Interviewer: A helical tyrosine sits amid the many acidic residues of this site, on an EexN family lipoprotein from Flavobacteriales. The binder is a nanobody, numbered sequentially along its chain.

Target: MKFKLFSIFALAIFATSSCSDPDAWDDEKKQVLIDKCDTEIYDCDCYVKTTVEAFPKAQDYNKTLENESANADAVEAYYQKLDGCMTE

Starting nanobody: QVQLVESGGGLVQPGGSLRLSCVDSRSIFSAYLLNWYRQAPGKERELVAALSSGGKTKYADSVKGRFTISRDNAKNTVYLQMRDLKPEDTAVYYCNLKNIARPEYSPWGQGTQVTVSS

Computed backbone of the complex, before any changes:
Amino acid sequence: MKFKLFSIFALAIFATSSCSDPDAWDDEKKQVLIDKCDTEIYDCDCYVKTTVEAFPKAQDYNKTLENESANADAVEAYYQKLDGCMTE
Amino acid sequence: QVQLVESGGGLVQPGGSLRLSCVDSRSIFSAYLLNWYRQAPGKERELVAALSSGGKTKYADSVKGRFTISRDNAKNTVYLQMRDLKPEDTAVYYCNLKNIARPEYSPWGQGTQVTVSS
Repeated sequence: MKFKLFSIFALAIFATSSCSDPDAWDDEKKQVLIDKCDTEIYDCDCYVKTTVEAFPKAQDYNKTLENESANADAVEAYYQKLDGCMTE
Repeated sequence: QVQLVESGGGLVQPGGSLRLSCVDSRSIFSAYLLNWYRQAPGKERELVAALSSGGKTKYADSVKGRFTISRDNAKNTVYLQMRDLKPEDTAVYYCNLKNIARPEYSPWGQGTQVTVSS
């Protein structure tokens, strides 16, 4: 045998973390929004788009909506933006 | 801690009118999506009317032109004005003041019975 080349393909185990960016609107967080959407009232693609535009950081969405009374103006402004997503 | 109190139901003849009321004690009432649902015996609960904080409305086809949803933010009260009532409007009527972001915090009350019969 003329040569022993160790082709060590290091198995690059990319540890994909579901928490890599807590501010990002990843597919899982968007699916949570879809699941909350009332399909009788809203176009849910519009609902998701409007939500992401209103809260570019996902953690701001959660923080704002966890205490609606403390954030009443922001909550009302967000809910009024959702009027554009109401179906007939 | 949410307390929804529906009232104004009753027995009425076909063609009659009723006004339903629903009172909520929450401090951000003006921000909520306000809804009336109804459930007839043996049927699924259905959306009757919705009113957004921005004043946009939606009605079930079966009630358009006969029912009007409105609110009084000073009284934390949502109304359903029902006119030209028909036997098929017979149901228990529920208000639901939807927390859009956290729908699990949108409990249902006991409802108010509307019966339309001659």

How do they meet?

Designer: That tyrosine, the target's Tyr79, touches the binder's CDR3. CDR1 lies along the helical stretch around the target's Glu68 and Glu76, while CDR2 reaches its Asp83 and neighbouring loops. All structures and outcomes here are computed predictions, not measurements. Each mutant carries replacements in the binder and is compared with the current lead, initially the starting nanobody.

Interviewer: What does Ser30Lys/Ser53Asn/Lys98Tyr do?

Designer: It ranks about level, so the lead stays. In CDR3, Lys98 forms a salt bridge with the target's Asp38. Tyrosine trades that for hydrogen bonds to the target backbone at Lys36 and Asp38, plus packing against Ile41 and Tyr42, perhaps an even exchange. Binder positions 30 and 53 remain peripheral.

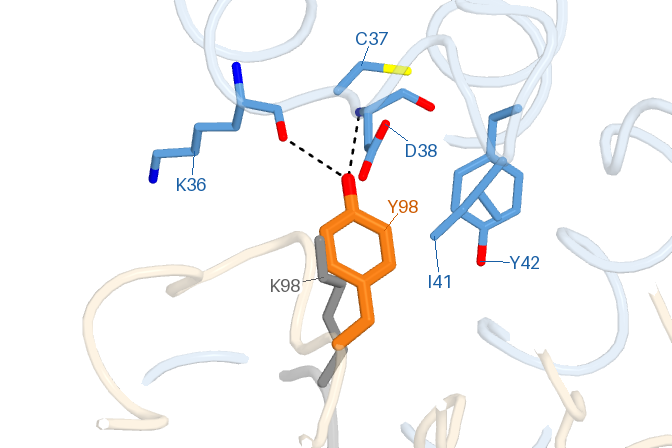
Lys98Tyr, with the old side chain gray, the new one orange, and target residues including Lys36, Asp38 and Tyr42 blue. Dashes in these pictures mark polar contacts in a single prediction; the discussion ignores those that don't recur across predictions.

Interviewer: And Gly54Leu/Lys58His, both in CDR2?

Designer: That ranks worse. Lys58 hydrogen-bonds to the target's Glu40 backbone and Thr87, whereas the shorter histidine only grazes its Met86 and Glu88. Leu54 rests against the target's Gln80 and Asp83 but loses glycine's backbone hydrogen bond to Asp83. Either loss could matter.

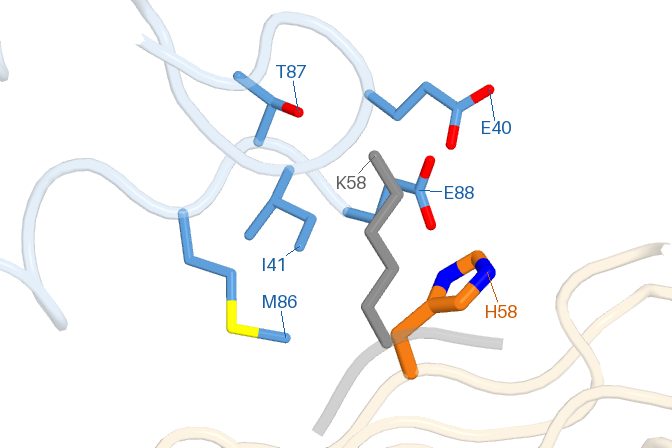
Lys58His beside the target's Glu40, Met86, Thr87 and Glu88.

Interviewer: How about Lys58Tyr/Pro103Val?

Designer: It scores below the lead. Tyr58 leans on the target's Glu88 without reproducing lysine's hydrogen bonds. In CDR3, valine touches the target's Lys36 just as proline does. That casts suspicion on position 58, although some CDR1 contacts also disappear.

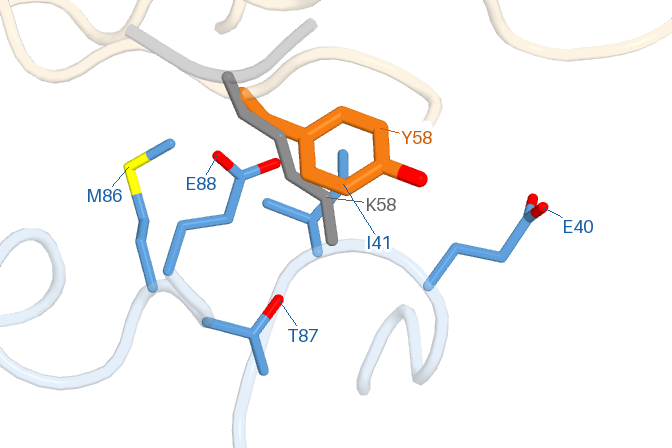
Lys58Tyr with the target's Glu40, Thr87 and Glu88.

Interviewer: What happens with Thr57Leu/Lys58Phe/Lys98Phe?

Designer: The mutant ranks far worse, with no reliable placement on the target from which to read contacts. Removing two positive charges that face an acidic surface is a plausible cause, since phenylalanine offers neither charge nor side-chain hydrogen bonding.

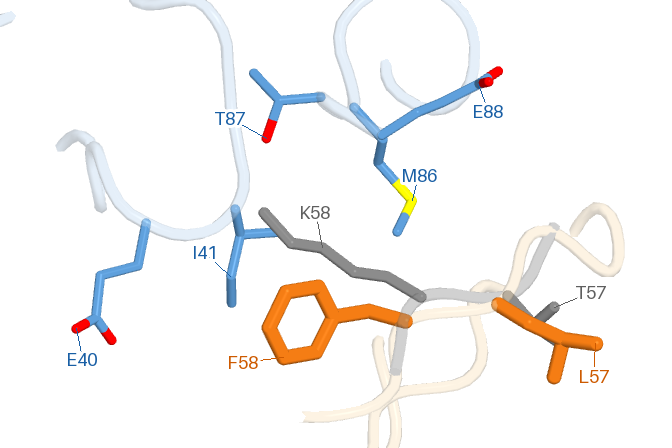
Lys58Phe and Thr57Leu, shown with the target's Glu40, Met86 and Thr87.

Interviewer: Where does Ile28Phe/Lys56Arg land?

Designer: Roughly even with the lead, which stays. In CDR2, arginine keeps lysine's contacts with the target's Asp83 and Met86 and adds a salt bridge to Glu88. In CDR1, Phe28 extends its packing to the target's Val75. The binder's Ser27 and Tyr32 lose hydrogen bonds, however, which may offset those gains.

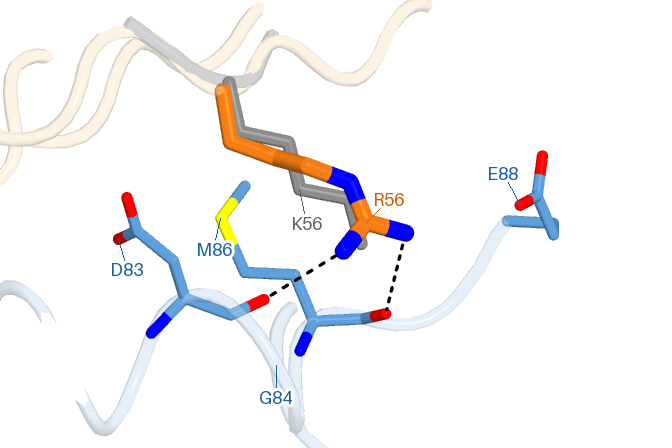
Lys56Arg near the target's Asp83, Met86 and Glu88.

Interviewer: And Ala31Met/Lys98Tyr?

Designer: The ranking is essentially unchanged, and neither replacement is kept. In CDR1, methionine exchanges alanine's contact with the target's Glu76 for Ala72, Val75 and Tyr79, suitable partners for a nonpolar chain. Tyr98 again swaps the salt bridge for a hydrogen bond to the target's Lys36 backbone.

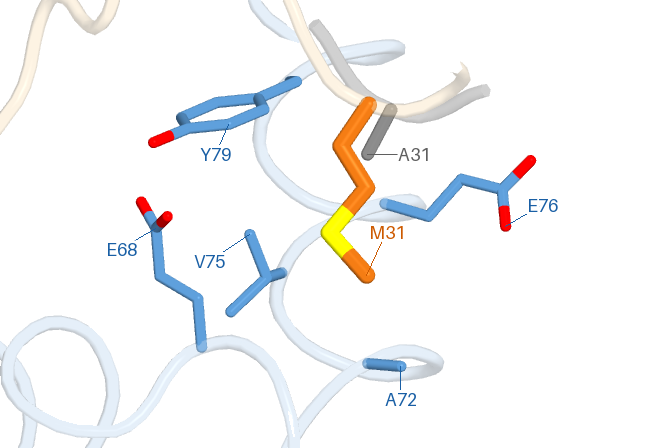
Ala31Met among the target's Ala72, Val75, Glu76 and Tyr79.

Interviewer: What about Lys56Asn/Lys98Tyr?

Designer: This pair ranks worse. Asn56 hydrogen-bonds to the target's Asp83 but no longer reaches Met86, and Tyr98 lacks the salt bridge to its Asp38. Since other Tyr98 mutants hold level, I suspect the shorter, neutral side chain at 56, or the combined loss of charge.

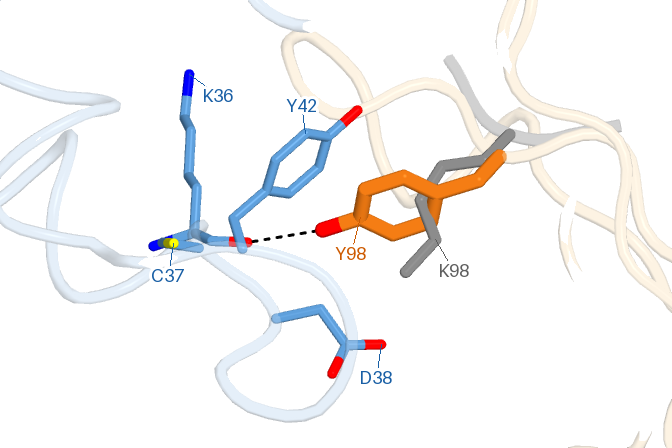
Lys98Tyr alongside the target's Lys36, Asp38 and Tyr42.

Interviewer: How does Ala31Leu/Tyr32Ala fare?

Designer: It scores far above the lead and takes its place. Leu31 keeps the contact with the target's Glu76 and adds Val75, while the binder's Ala101 settles against the target's Tyr79. Ala32 gives up tyrosine's hydrogen bond to the target's Glu68. Leucine may fit the helix more snugly, or removing the ring may let the loops settle. Methionine's level result at 31 suggests that nonpolar bulk alone is no guarantee.

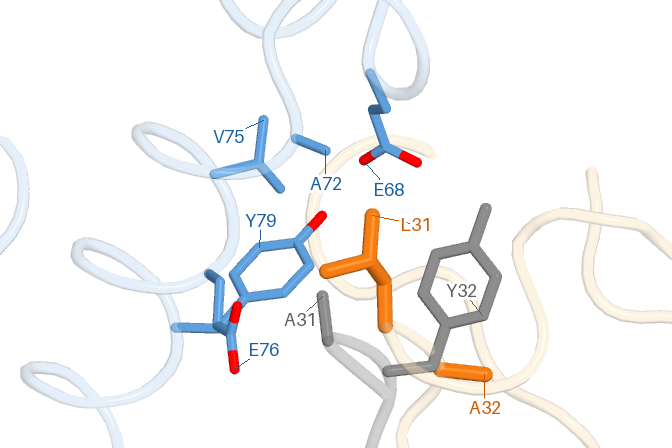
Ala31Leu and Tyr32Ala facing the target's Glu68, Val75, Glu76 and Tyr79.

Interviewer: On that new lead, what does Asn35Ile/Ser52Lys/Lys56Asn do?

Designer: It ranks far worse, and the predicted binding arrangement is too uncertain to interpret. In the lead, Ser52 and Lys56 both hydrogen-bond to the target's Asp83, so disturbing them together may be costly. Asn35 only brushes the target's Ile41, but changing it could affect the nanobody itself.

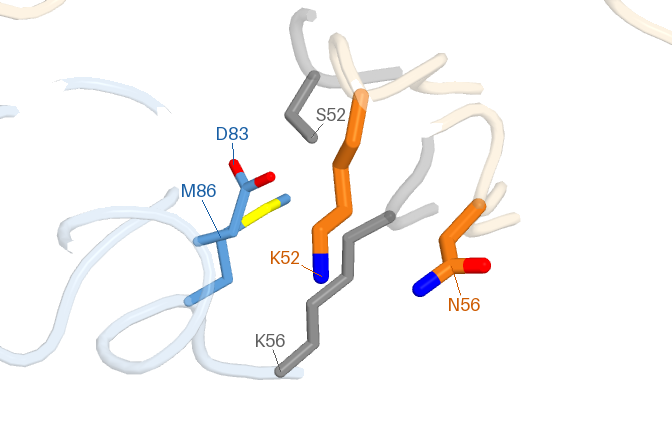
Ser52Lys and Lys56Asn, shown with the target's Asp83 and Met86.

Interviewer: And Thr57Tyr/Ala101Ile?

Designer: That scores far below the lead. In CDR3, Ala101 uses its backbone to hydrogen-bond with the target's Lys36 and Tyr79. Isoleucine loses those bonds, retaining only the packing on the target's Leu65, and neighbouring binder residues shed contacts too. Its branched bulk probably displaces the loop. Position 57 stays marginal to the interface.

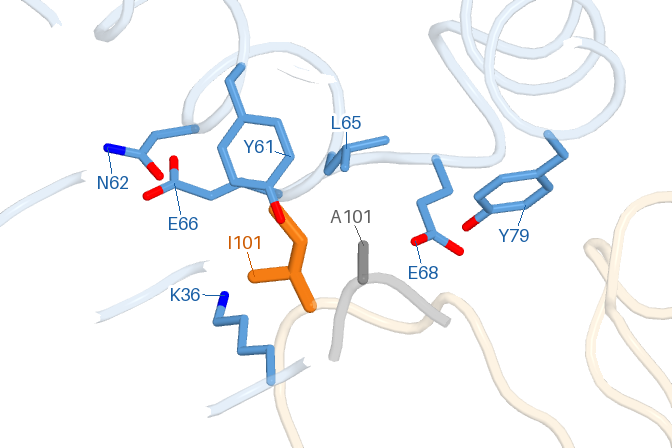
Ala101Ile amid the target's Lys36, Leu65 and Tyr79.

Interviewer: What comes of Ser53Thr/Arg102Ser?

Designer: It ranks worse. Thr53 skims the target helix much as serine does, and Ser102 loses arginine's faint contact with the target's Leu65 and Glu66. These small changes explain little, though the binder's Ile100 and Ala101 also lose packing against the target's Tyr42 and Tyr79, respectively.

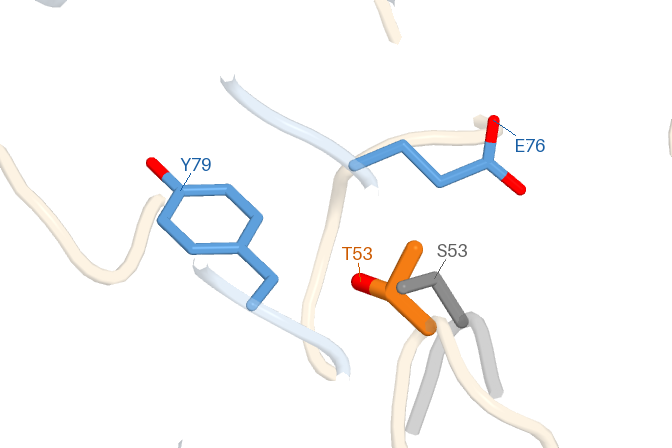
Ser53Thr next to the target's Glu76 and Tyr79.

Interviewer: How about Lys58Pro/Ile100Leu/Arg102Tyr?

Designer: The mutant falls far below the lead, with no dependable model of the complex. Proline cannot supply lysine's hydrogen bonds and constrains the backbone. Leucine changes the shape of a residue that, in the lead, packs against the target's Tyr42 and Tyr79. The effects cannot be separated from each other or from Tyr102.

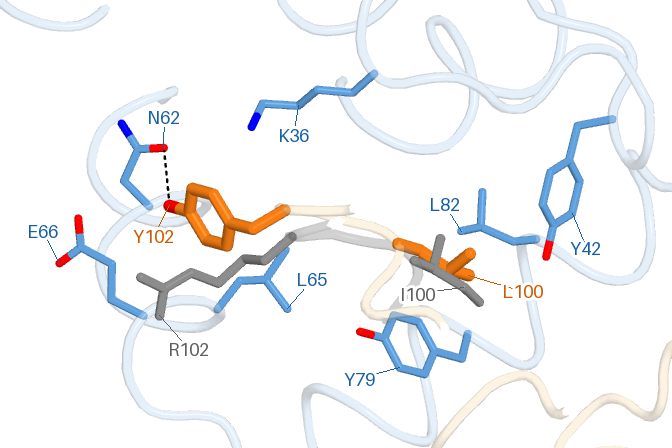
Ile100Leu and Arg102Tyr, shown with the target's Tyr42, Leu65, Glu66 and Tyr79.

Interviewer: And Leu33Tyr/Asn99Tyr/Ile100Met?

Designer: It ranks far worse. Met100 actually gains contacts, including the target's Tyr47. But Tyr33 in CDR1 loses leucine's contact with the target's Ile41, and Tyr99 loses asparagine's hydrogen bond to its Glu68. The binder's Lys98 and Ala101 also lose packing, so the added rings may crowd the interface.

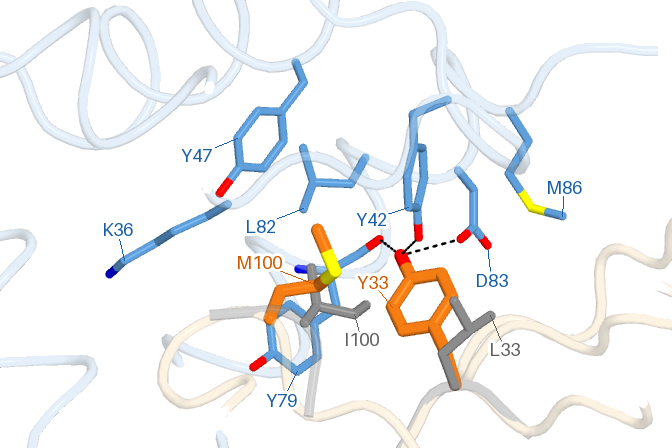
Ile100Met and Leu33Tyr near the target's Tyr42, Tyr47 and Tyr79.

Interviewer: What does Gly54Ser/Lys58Ser give?

Designer: A score far below the lead's. Ser54 gains a hydrogen bond to the target's Asp83, but Ser58 loses lysine's bonds to its Glu40 backbone and Thr87. Serine seems too short to bridge those loops. Every mutant lacking Lys58 ranks worse, although none changes it alone.

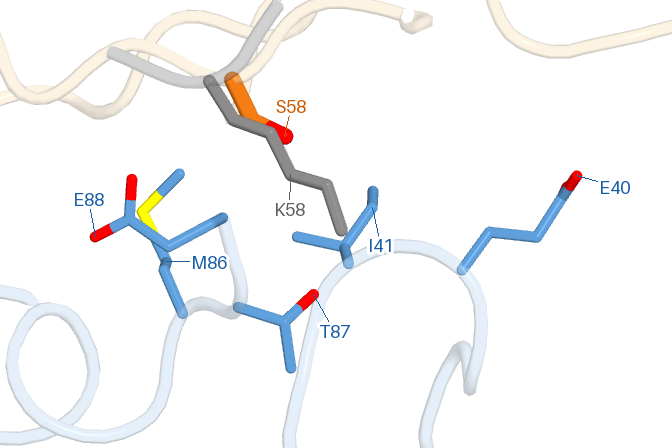
Lys58Ser with the target's Glu40, Thr87 and Glu88.

Interviewer: And Asn99Asp/Arg102His, in CDR3?

Designer: This one ranks better and becomes the lead. Where arginine has only a glancing contact, His102 hydrogen-bonds to the target's Leu65 backbone and Glu68. Asp99 loses asparagine's bond to that glutamate and puts a like charge nearby, which would normally be unfavorable. Histidine may more than compensate, but the pair is only seen together.

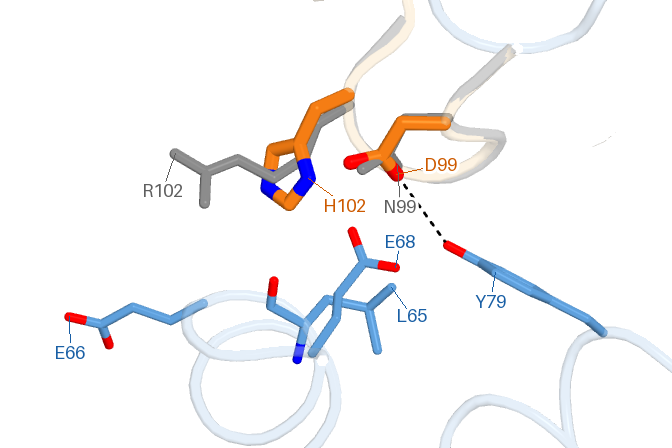
Arg102His and Asn99Asp beside the target's Leu65, Glu66 and Glu68.

Interviewer: What about Leu34Lys/Lys98Arg/Tyr105Asn on top of that?

Designer: It scores above the lead, and the replacements are kept. Arg98 preserves the salt bridge and packing with the target's Asp38 and adds a hydrogen bond to its Lys36 backbone. Arginine's broad, charged tip can thus do what lysine and tyrosine each do in part. Binder positions 34 and 105 make no lasting target contact before or after, though indirect effects remain possible.

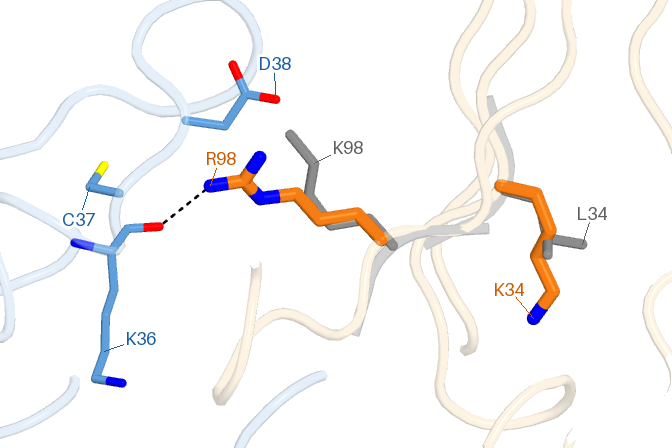
Lys98Arg and Leu34Lys, with the target's Lys36, Cys37 and Asp38.

Interviewer: Which design is best overall?

Designer: That one, carrying Ala31Leu/Tyr32Ala/Leu34Lys/Lys98Arg/Asn99Asp/Arg102His/Tyr105Asn. It ranks far better than the start, and its interface is predicted with confidence.

Final nanobody: QVQLVESGGGLVQPGGSLRLSCVDSRSIFSLALKNWYRQAPGKERELVAALSSGGKTKYADSVKGRFTISRDNAKNTVYLQMRDLKPEDTAVYYCNLRDIAHPENSPWGQGTQVTVSS

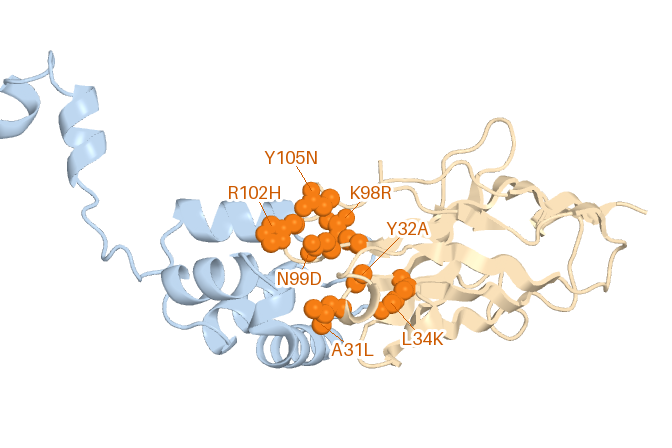
The whole final complex, with the target pale blue, the binder pale orange, and side chains that differ from the start as orange spheres.

Interviewer: So what does this target want from a binder?

Designer: The predictions favor long, positive side chains facing its acidic patches: arginine at 98 for the target's Asp38, lysine at 58 between its Glu40 and Thr87, and lysine or arginine at 56 beside its Asp83, which the binder's Ser52 also hydrogen-bonds.

Around the target's Val75 and Tyr79, they favor nonpolar packing from leucine at 31, paired with alanine at 32, and isoleucine at 100. A small residue at 101 appears to keep the backbone within bonding distance. Histidine at 102, accompanied by aspartate at 99, reaches the target's Glu68.

They argue against giving up Lys58, shortening position 56, or adding bulk at 33, 99 and 101, with the caution that each of these lessons comes from combined replacements.